# Fitting a minibinder to a helical surface of an FCD domain

A binder for this site had to settle against helices on which leucines and a proline lay among acidic and basic side chains. The chemical problem was to cover the nonpolar patches while leaving their charged neighbors with suitable partners or access to water. The target was an FCD domain-containing protein from Acidobacteriota, and the sequence shown may be only one domain of it.

Target sequence: MADRVKREVVRRILSGELEPGERLVELQLAKELQTSQGPVREALRELEALELVLKIPYKGSYVRDISDEEIREAYDIRALLEEHAGKLAACRLARNVDALREKACAIRQAAHAGDIESYARHDIEFHRMIVDASGNRTLRRTWDSLTLAVRVRVWLLQGAVDMAATELDHWPILNALEAGDGALAGRLLRRHIRRIVEMQKSASRLRRVEAVAAPADEPVALT

Starting minibinder: LDFESVKFFSPEEQKGVRDGVDAAEKMSDEALLAYIQELLDADLNDPEQVVLSAASGIRARRMQ

This is the structural model for those sequences.
């Protein structure tokens, strides 16, 4: 029940039916989704934990404002942090990449199944394991402050990231860490993150071109 | 190295992947690292991404 409500609210947020900063009224959502307020409240709590919803005490729940520009800014910093994390982590991971390999396999399986949630979960864990293995606790705290769990999901749910193409990037990273080559691992992590940003930029330009073509001299919705 | 996407490549692209992997297998350790670094600095298509993944795997196995 709450899973269905959560998926529908996420779909509405990412389509723009629920705008950033819009108030989420539990009773209205329950009516629209033909359910009680209990499942809606639970779904909104889960979305708050994922940082898609902001709960303001005594005011209610709101769609969190996460623009593409904000995500790109976070990814710019992500690239710097993960490049350095890879350099530091390589000596710790050189003979023990089995857990990372399991995540790379799970990411691949999710990509080919079209399973966005599984992809996001395993992708975040893959990168988190590298950041943890860096041994730099300040780097880890700074990385955590980027709240990448929500940002990764936003771009995947937009359809802006080609999961089949991006899963390929994890294997050279894994291999460089296994070889104990921190400089190479760091460069590959930065390259991977930059490729995701470029995919999103390309997808965004394409959506604008299709939208302009649709309203010209024709009825709505050219495909 | 077996990537699902290779089966959807054209015959020419599949040959390019096989040739790239075969070449990487024959390289010295120094040449292999230089090749990997050259690939990561380039704007790669999907077949070339598979070659990068394969070359990095060959190197990792040699380093064990």
């Amino acid at each position: 029940m709450a899973d269905r409500v959560k998926r529908e609210v996420v779909r509405r947020i990412l389509s723009g039916e629920l705008e950033p900063g819009e108030r989420l009224v539990e009773l209205q959502l329950a009516k629209e989704l033909q359910t009680s307020q209990g499942p809606v409240r639970e779904a909104l709590r889960e979305l708050e934990a994922l940082e898609l919803v902001l709960k303001i005490p005594y005011k209610g729940s709101y769609v969190r404002d996460i623009s593409d520009e904000e995500i790109r800014e976070a990814y710019d910093i992500r690239a710097l942090l993960e490049e350095h994390a890879g350099k530091l982590a390589a000596c710790r991971l050189a003979r023990n990449v089995d857990a990372l390999r399991e995540k790379a396999c799970a990411i691949r399986q999710a990509a080919h199944a079209g399973d966005i949630e599984s992809y996001a979960r395993h992708d975040i864990e893959f990168h988190r394991m590298i950041v943890d293995a860096s041994g730099n606790r300040t780097l880890r705290r700074t990385w955590d402050s980027l709240t990448l769990a929500v940002r990764v999901r936003v771009w995947l749910l937009q359809g802006a990231v080609d999961m089949a193409a991006t899963e390929l990037d994890h294997w050279p990273i894994l291999n460089a860490l296994e070889a104990g080559d921190g400089a190479l691992a760091g460069r590959l992590l930065r390259r991977h993150i930059r490729r995701i940003v470029e995919m999103q930029k390309s997808a965004s330009r394409l959506r604008r071109v299709e939208a302009v073509a649709a309203p010209a001299d024709e009825p709505v919705a050219l495909t | 190295l077996d990537f699902e996407s290779v089966k959807f490549f054209s015959p020419e692209e599949q040959k390019g992947v096989r040739d790239g992997v075969d070449a990487a297998e024959k390289m010295s350790d120094e040449a292999l690292l230089a090749y990997i670094q050259e690939l990561l600095d380039a704007d790669l298509n999907d077949p070339e991404q598979v070659v990068l993944s394969a070359a990095s795997g060959i190197r990792a196995r040699r380093m064990q």

All structures and binding outcomes described here came from computation, and none was measured. Each round edited the parent, meaning the best design so far, and was judged against it. Residues numbered up to 64 belong to the binder, and those above 100 to the target.

## Round 1: Leu44Gln

Leu44Gln was strongly disfavored by the calculation. This loop leucine had only grazed the target's Arg191, yet the glutamine variant could not be placed with confidence. So faint a contact did not explain the result, though the leucine may have supported the binder's own fold.

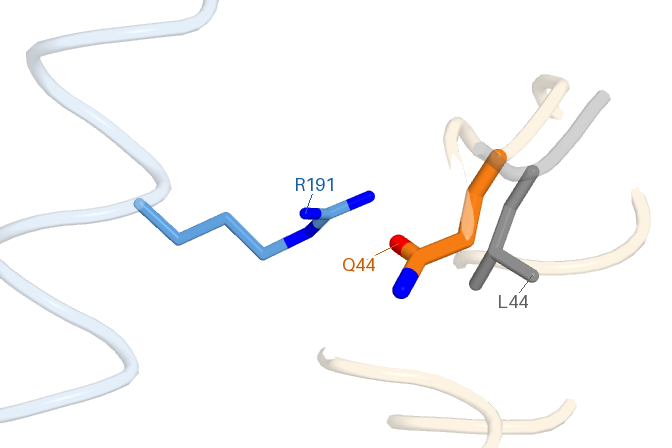
Leu44Gln near Arg191, with the old side chain in gray, the new one in orange and target residues in blue. Each close-up shows one of several predicted models, with close polar atoms joined by dashes; the text follows the consensus of the predictions, so the two can differ.

## Round 2: Ser56His

Ser56His ranked far worse. In helix 4, the serine had rested on the target's Pro172 and hydrogen-bonded to Asn175, whereas histidine gave no reliable complex. Its ring was probably too large for the space.

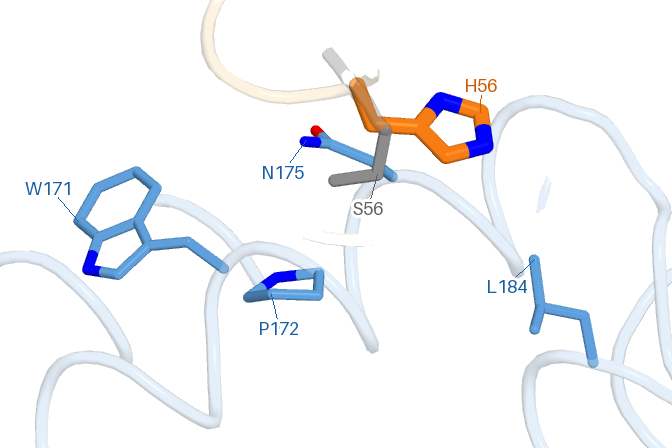
Ser56His with target Trp171, Pro172, Asn175 and Leu184.

## Round 3: Glu4Leu

The calculation disfavored Glu4Leu, in helix 1. Glutamate had just brushed the target's His112, and with leucine the binding mode became uncertain. A polar side chain may have suited this edge of the interface, although the contacts offered little evidence.

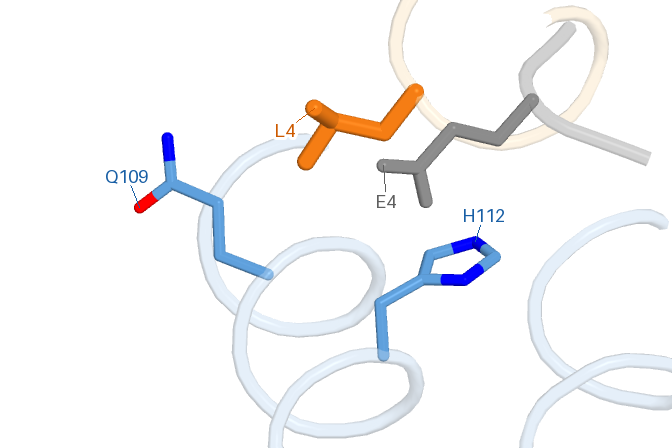
Glu4Leu with target Gln109 and His112.

## Round 4: Ser5Arg

Ser5Arg ranked better and was carried forward. The helix 1 serine had scarcely reached the target's Leu168, but arginine lay against Ala164 and hydrogen-bonded to its backbone, suggesting that a long hydrogen-bond donor could bridge the gap. Elsewhere, the binder's Leu40 gained packing against Arg187, and Asp41 formed a salt bridge with that arginine.

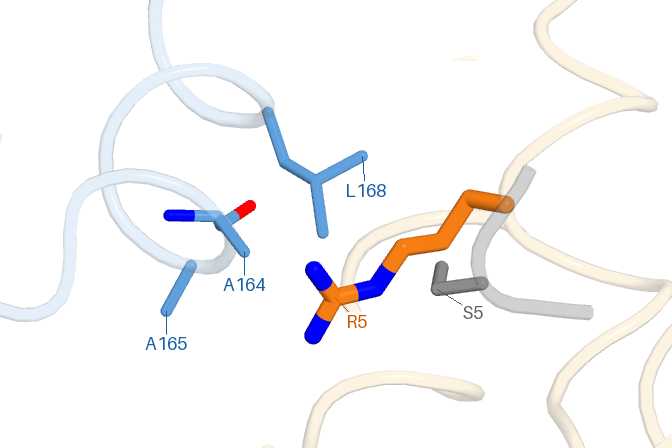
Ser5Arg with target Ala164, Ala165 and Leu168.

## Round 5: Glu4Phe and Arg59Ile

Together, Glu4Phe and Arg59Ile ranked far worse. In the parent, Glu4 had leaned on the target's His112, while Arg59 in helix 4 had packed against Asp181 and formed a salt bridge with it. The variant had no dependable placement. Both edits replaced a charge with a nonpolar group, and their effects could not be separated.

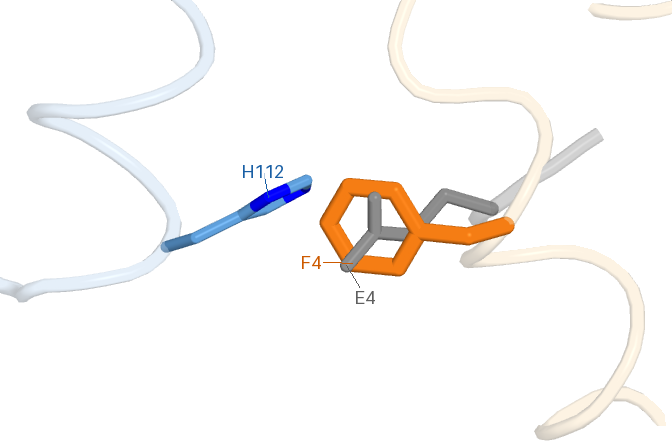
Glu4Phe near target His112, with the variant laid onto the parent's pose.

## Round 6: Leu40Thr

Leu40Thr was favored by the calculation and produced the next parent. Like leucine, threonine in helix 3 touched the target's Leu188 and kept a backbone hydrogen bond to Arg191. It gave up the packing against Arg187, and the binder's Asp41 lost its salt bridge there. These losses did not explain the gain; perhaps the smaller side chain let the helix sit more comfortably.

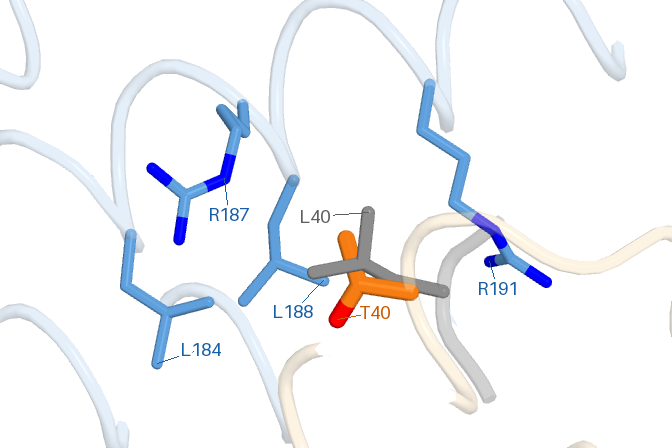
Leu40Thr with target Leu184, Arg187, Leu188 and Arg191.

## Round 7: Ser56Leu

The calculation strongly disfavored Ser56Leu. Serine had fitted against the target's Pro172 and Asn175, hydrogen-bonding to the latter, but the leucine variant found no convincing position. Like histidine, leucine added bulk and removed the hydroxyl, and either change could have been responsible.

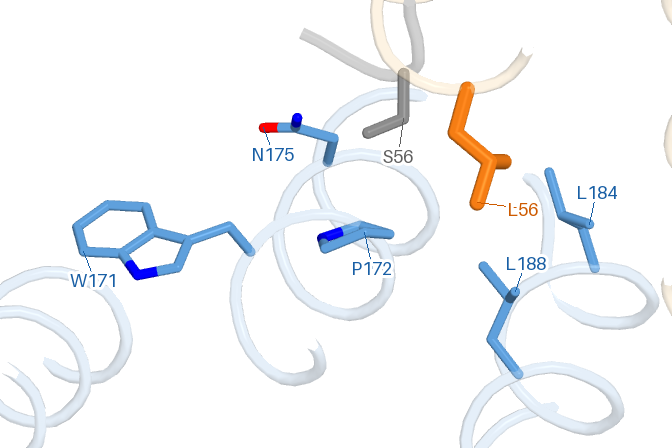
Ser56Leu with target Trp171, Pro172, Asn175, Leu184 and Leu188.

## Round 8: Thr40Tyr

Thr40Tyr ranked far below the parent. Threonine had contacted the target's Leu188 with its backbone bonded to Arg191, while tyrosine left the complex poorly defined. A position that accepted leucine and preferred threonine seemed to lack room for an aromatic ring.

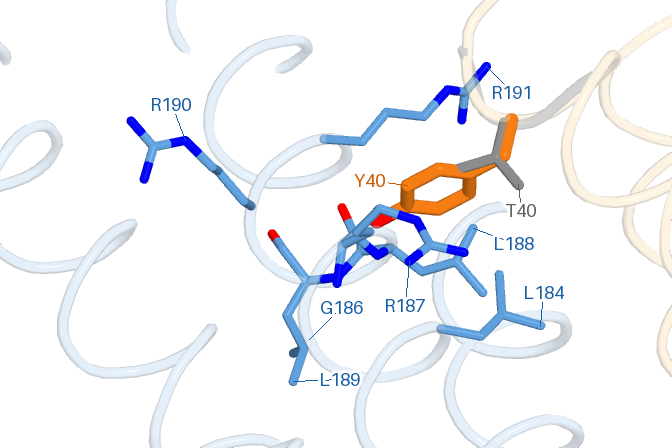
Thr40Tyr, laid onto the parent's pose, near target Leu184, Arg187, Leu188 and Arg191.

## Round 9: Arg59Gln

On its own, Arg59Gln was heavily disfavored. Neutral glutamine could not reproduce the salt bridge to the target's Asp181, and no trustworthy binding mode emerged. The charge pair was probably an anchor for helix 4, which would also fit the result of the earlier variant containing isoleucine.

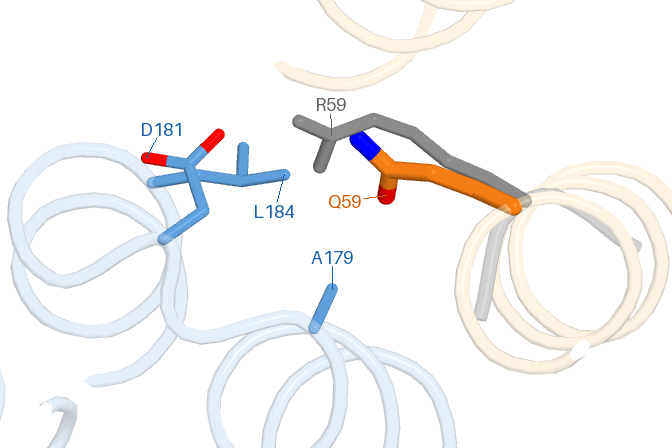
Arg59Gln with target Ala179, Asp181 and Leu184.

## Round 10: Ser56Thr

Ser56Thr ranked better and was retained. Threonine preserved serine's packing against the target's Pro172 and Asn175, along with the hydrogen bond to Asn175. Its extra methyl group plausibly filled a little more space without sacrificing the hydroxyl that histidine and leucine lacked.

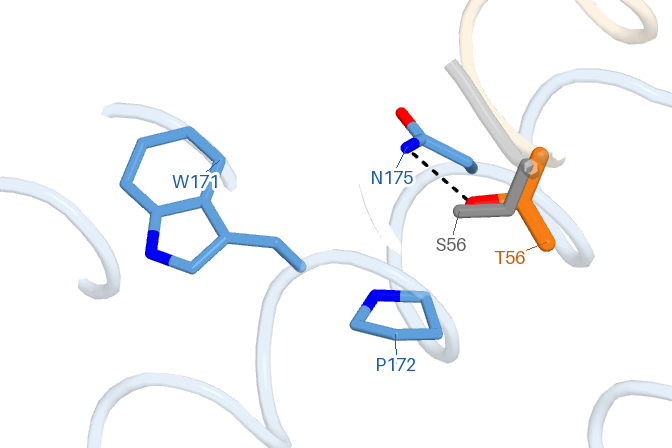
Ser56Thr with target Trp171, Pro172 and Asn175.

## Round 11: Leu39Glu

Leu39Glu was disfavored by the calculation. At this helix 3 position, both side chains made only glancing contact with the target's Arg191, so the new charge gained no salt bridge. The binder's Leu52 also lost its contact with Pro172, hinting at an indirect shift of helix 4.

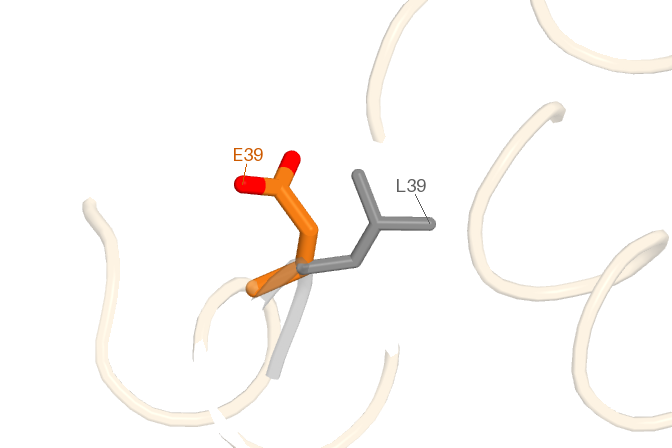
Leu39Glu, with no target residue close enough to be drawn.

## Round 12: Phe8Leu and Gln49Met

The calculation favored Phe8Leu combined with Gln49Met, and both were kept. Position 8, in helix 1, had no persistent target contact before or after. In helix 4, Gln49 had touched the target's Leu168 and hydrogen-bonded to Asp169 and Arg191; methionine gave up those bonds and packed against Leu168 and Asp169. The binder's Asp2 also gained packing and a salt bridge with Arg108, while approaching the like-charged Glu167. A flexible nonpolar chain may have suited Leu168, but neither edit could be credited alone.

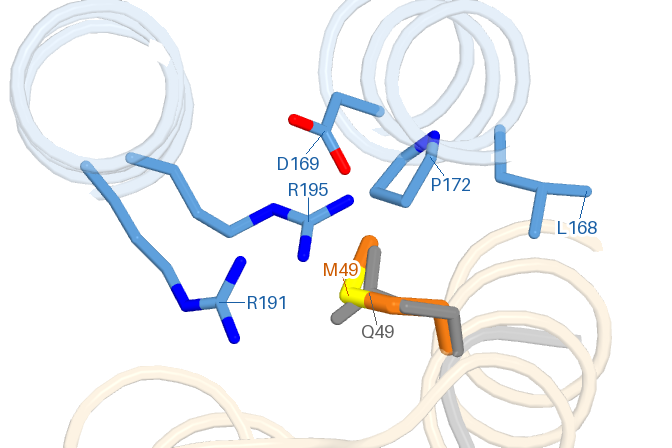
Gln49Met with target Leu168, Asp169, Pro172, Arg191 and Arg195.

## Round 13: Gln37Glu

Gln37Glu left the ranking about level and was not adopted. The helix 3 glutamine had hardly touched the target's Arg187, whereas glutamate formed a salt bridge with it. The binder's Asp46 also ceased to lie near the like-charged Asp162. Neither apparent benefit registered, the bridge perhaps because water competed for both charges.

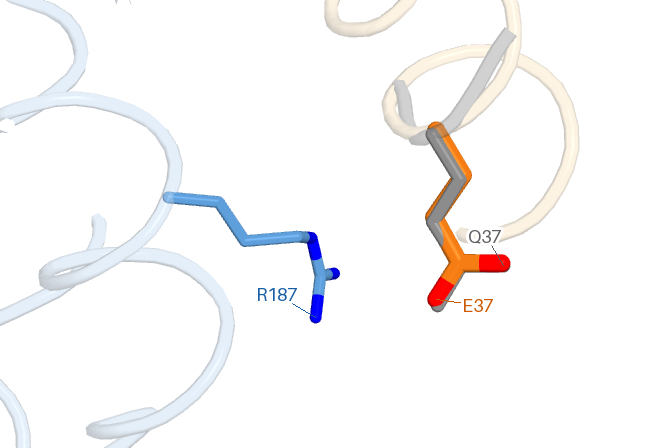
Gln37Glu with target Arg187.

## Round 14: Arg59Lys

Arg59Lys ranked worse. Lysine maintained the salt bridge to the target's Asp181 but lost arginine's packing against it. This outcome came despite a new hydrogen bond from the binder's Gln37 to Arg187 and the separation of Asp46 from Asp162. Charge alone appeared insufficient, with arginine's broad, flat guanidinium group probably fitting better.

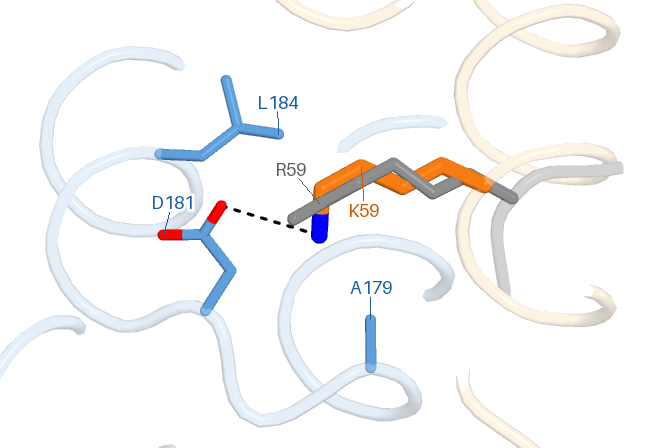
Arg59Lys with target Ala179, Asp181 and Leu184.

## Round 15: Gln37Arg

The calculation was essentially indifferent to Gln37Arg, so the parent stood. A marginal contact with the target's Arg187 became a close approach of positive charges. Since neither charge at position 37 had mattered, these side chains were probably well solvated and free to move.

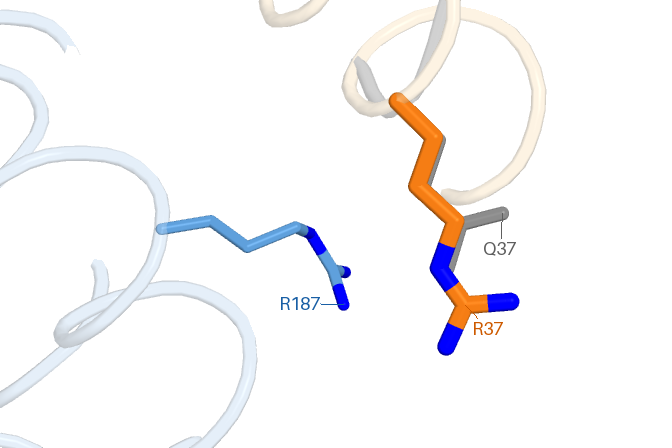
Gln37Arg with target Arg187.

## Round 16: Met49Asp

Met49Asp ranked far worse. Aspartate still touched the target's Leu168 and formed salt bridges with Arg191 and Arg195, but methionine's packing against Asp169 gave way to neighboring negative charges. The binder also lost the backbone hydrogen bond from Ala42 to Arg191, and Asp46 moved away from Ala165 and Asp162. Repulsion and the cost of partly burying a carboxylate probably outweighed the new bridges.

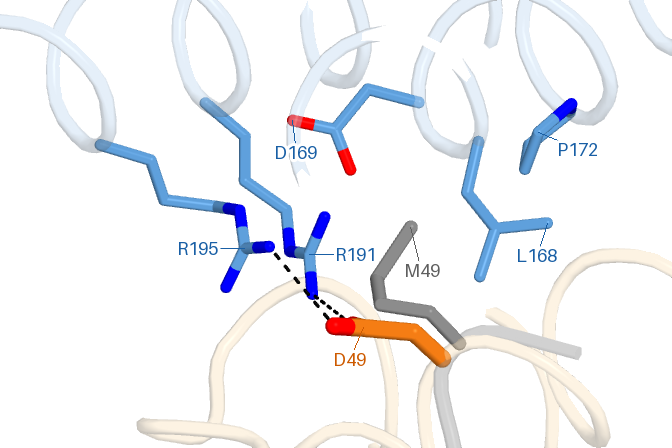
Met49Asp with target Leu168, Asp169, Pro172, Arg191 and Arg195.

## The final design and the preferences of the site

The best design came from round 12 and carried Ser5Arg, Phe8Leu, Leu40Thr, Gln49Met and Ser56Thr. It ranked far better than the start, and its interface was predicted with confidence.

Final sequence: LDFERVKLFSPEEQKGVRDGVDAAEKMSDEALLAYIQELTDADLNDPEMVVLSAATGIRARRMQ

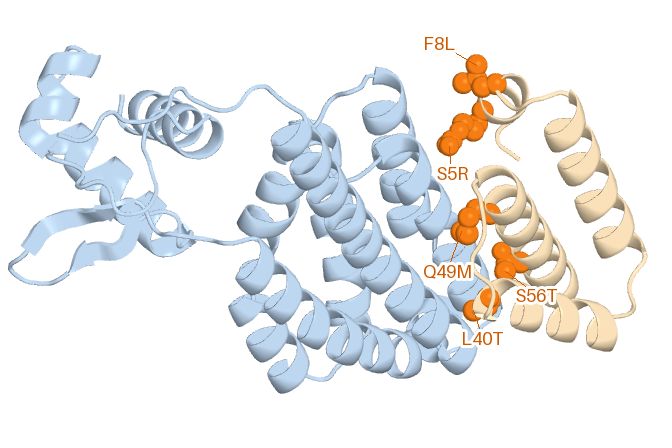
The final complex, with the target in pale blue, the binder in pale orange and side chains that differ from the start as orange spheres.

Helix 4 carried much of the modelled interface, with Val50 against the target's Leu168, Leu52 and Ser53 against Pro172, and Ala60 against Asn175 and Glu178. Along this helix, the predictions favored arginine at position 59 to meet Asp181, a small hydroxyl-bearing residue at 56, preferably threonine, and an uncharged chain at 49, where methionine had arrived alongside Leu8. Elsewhere they favored a compact threonine at 40 against Leu188, next to Ile36 on Leu184, and arginine at 5 to reach the backbone of Ala164.

The predictions argued against bulky side chains at binder positions 40 and 56, aspartate at 49, replacing Arg59, and exchanging Glu4 for a nonpolar residue. They also preferred the leucines at 39 and 44 to the polar alternatives tried, while tolerating either charge at 37. Overall, they favored side chains that fitted the available space, and an added salt bridge was no guarantee of a better rank.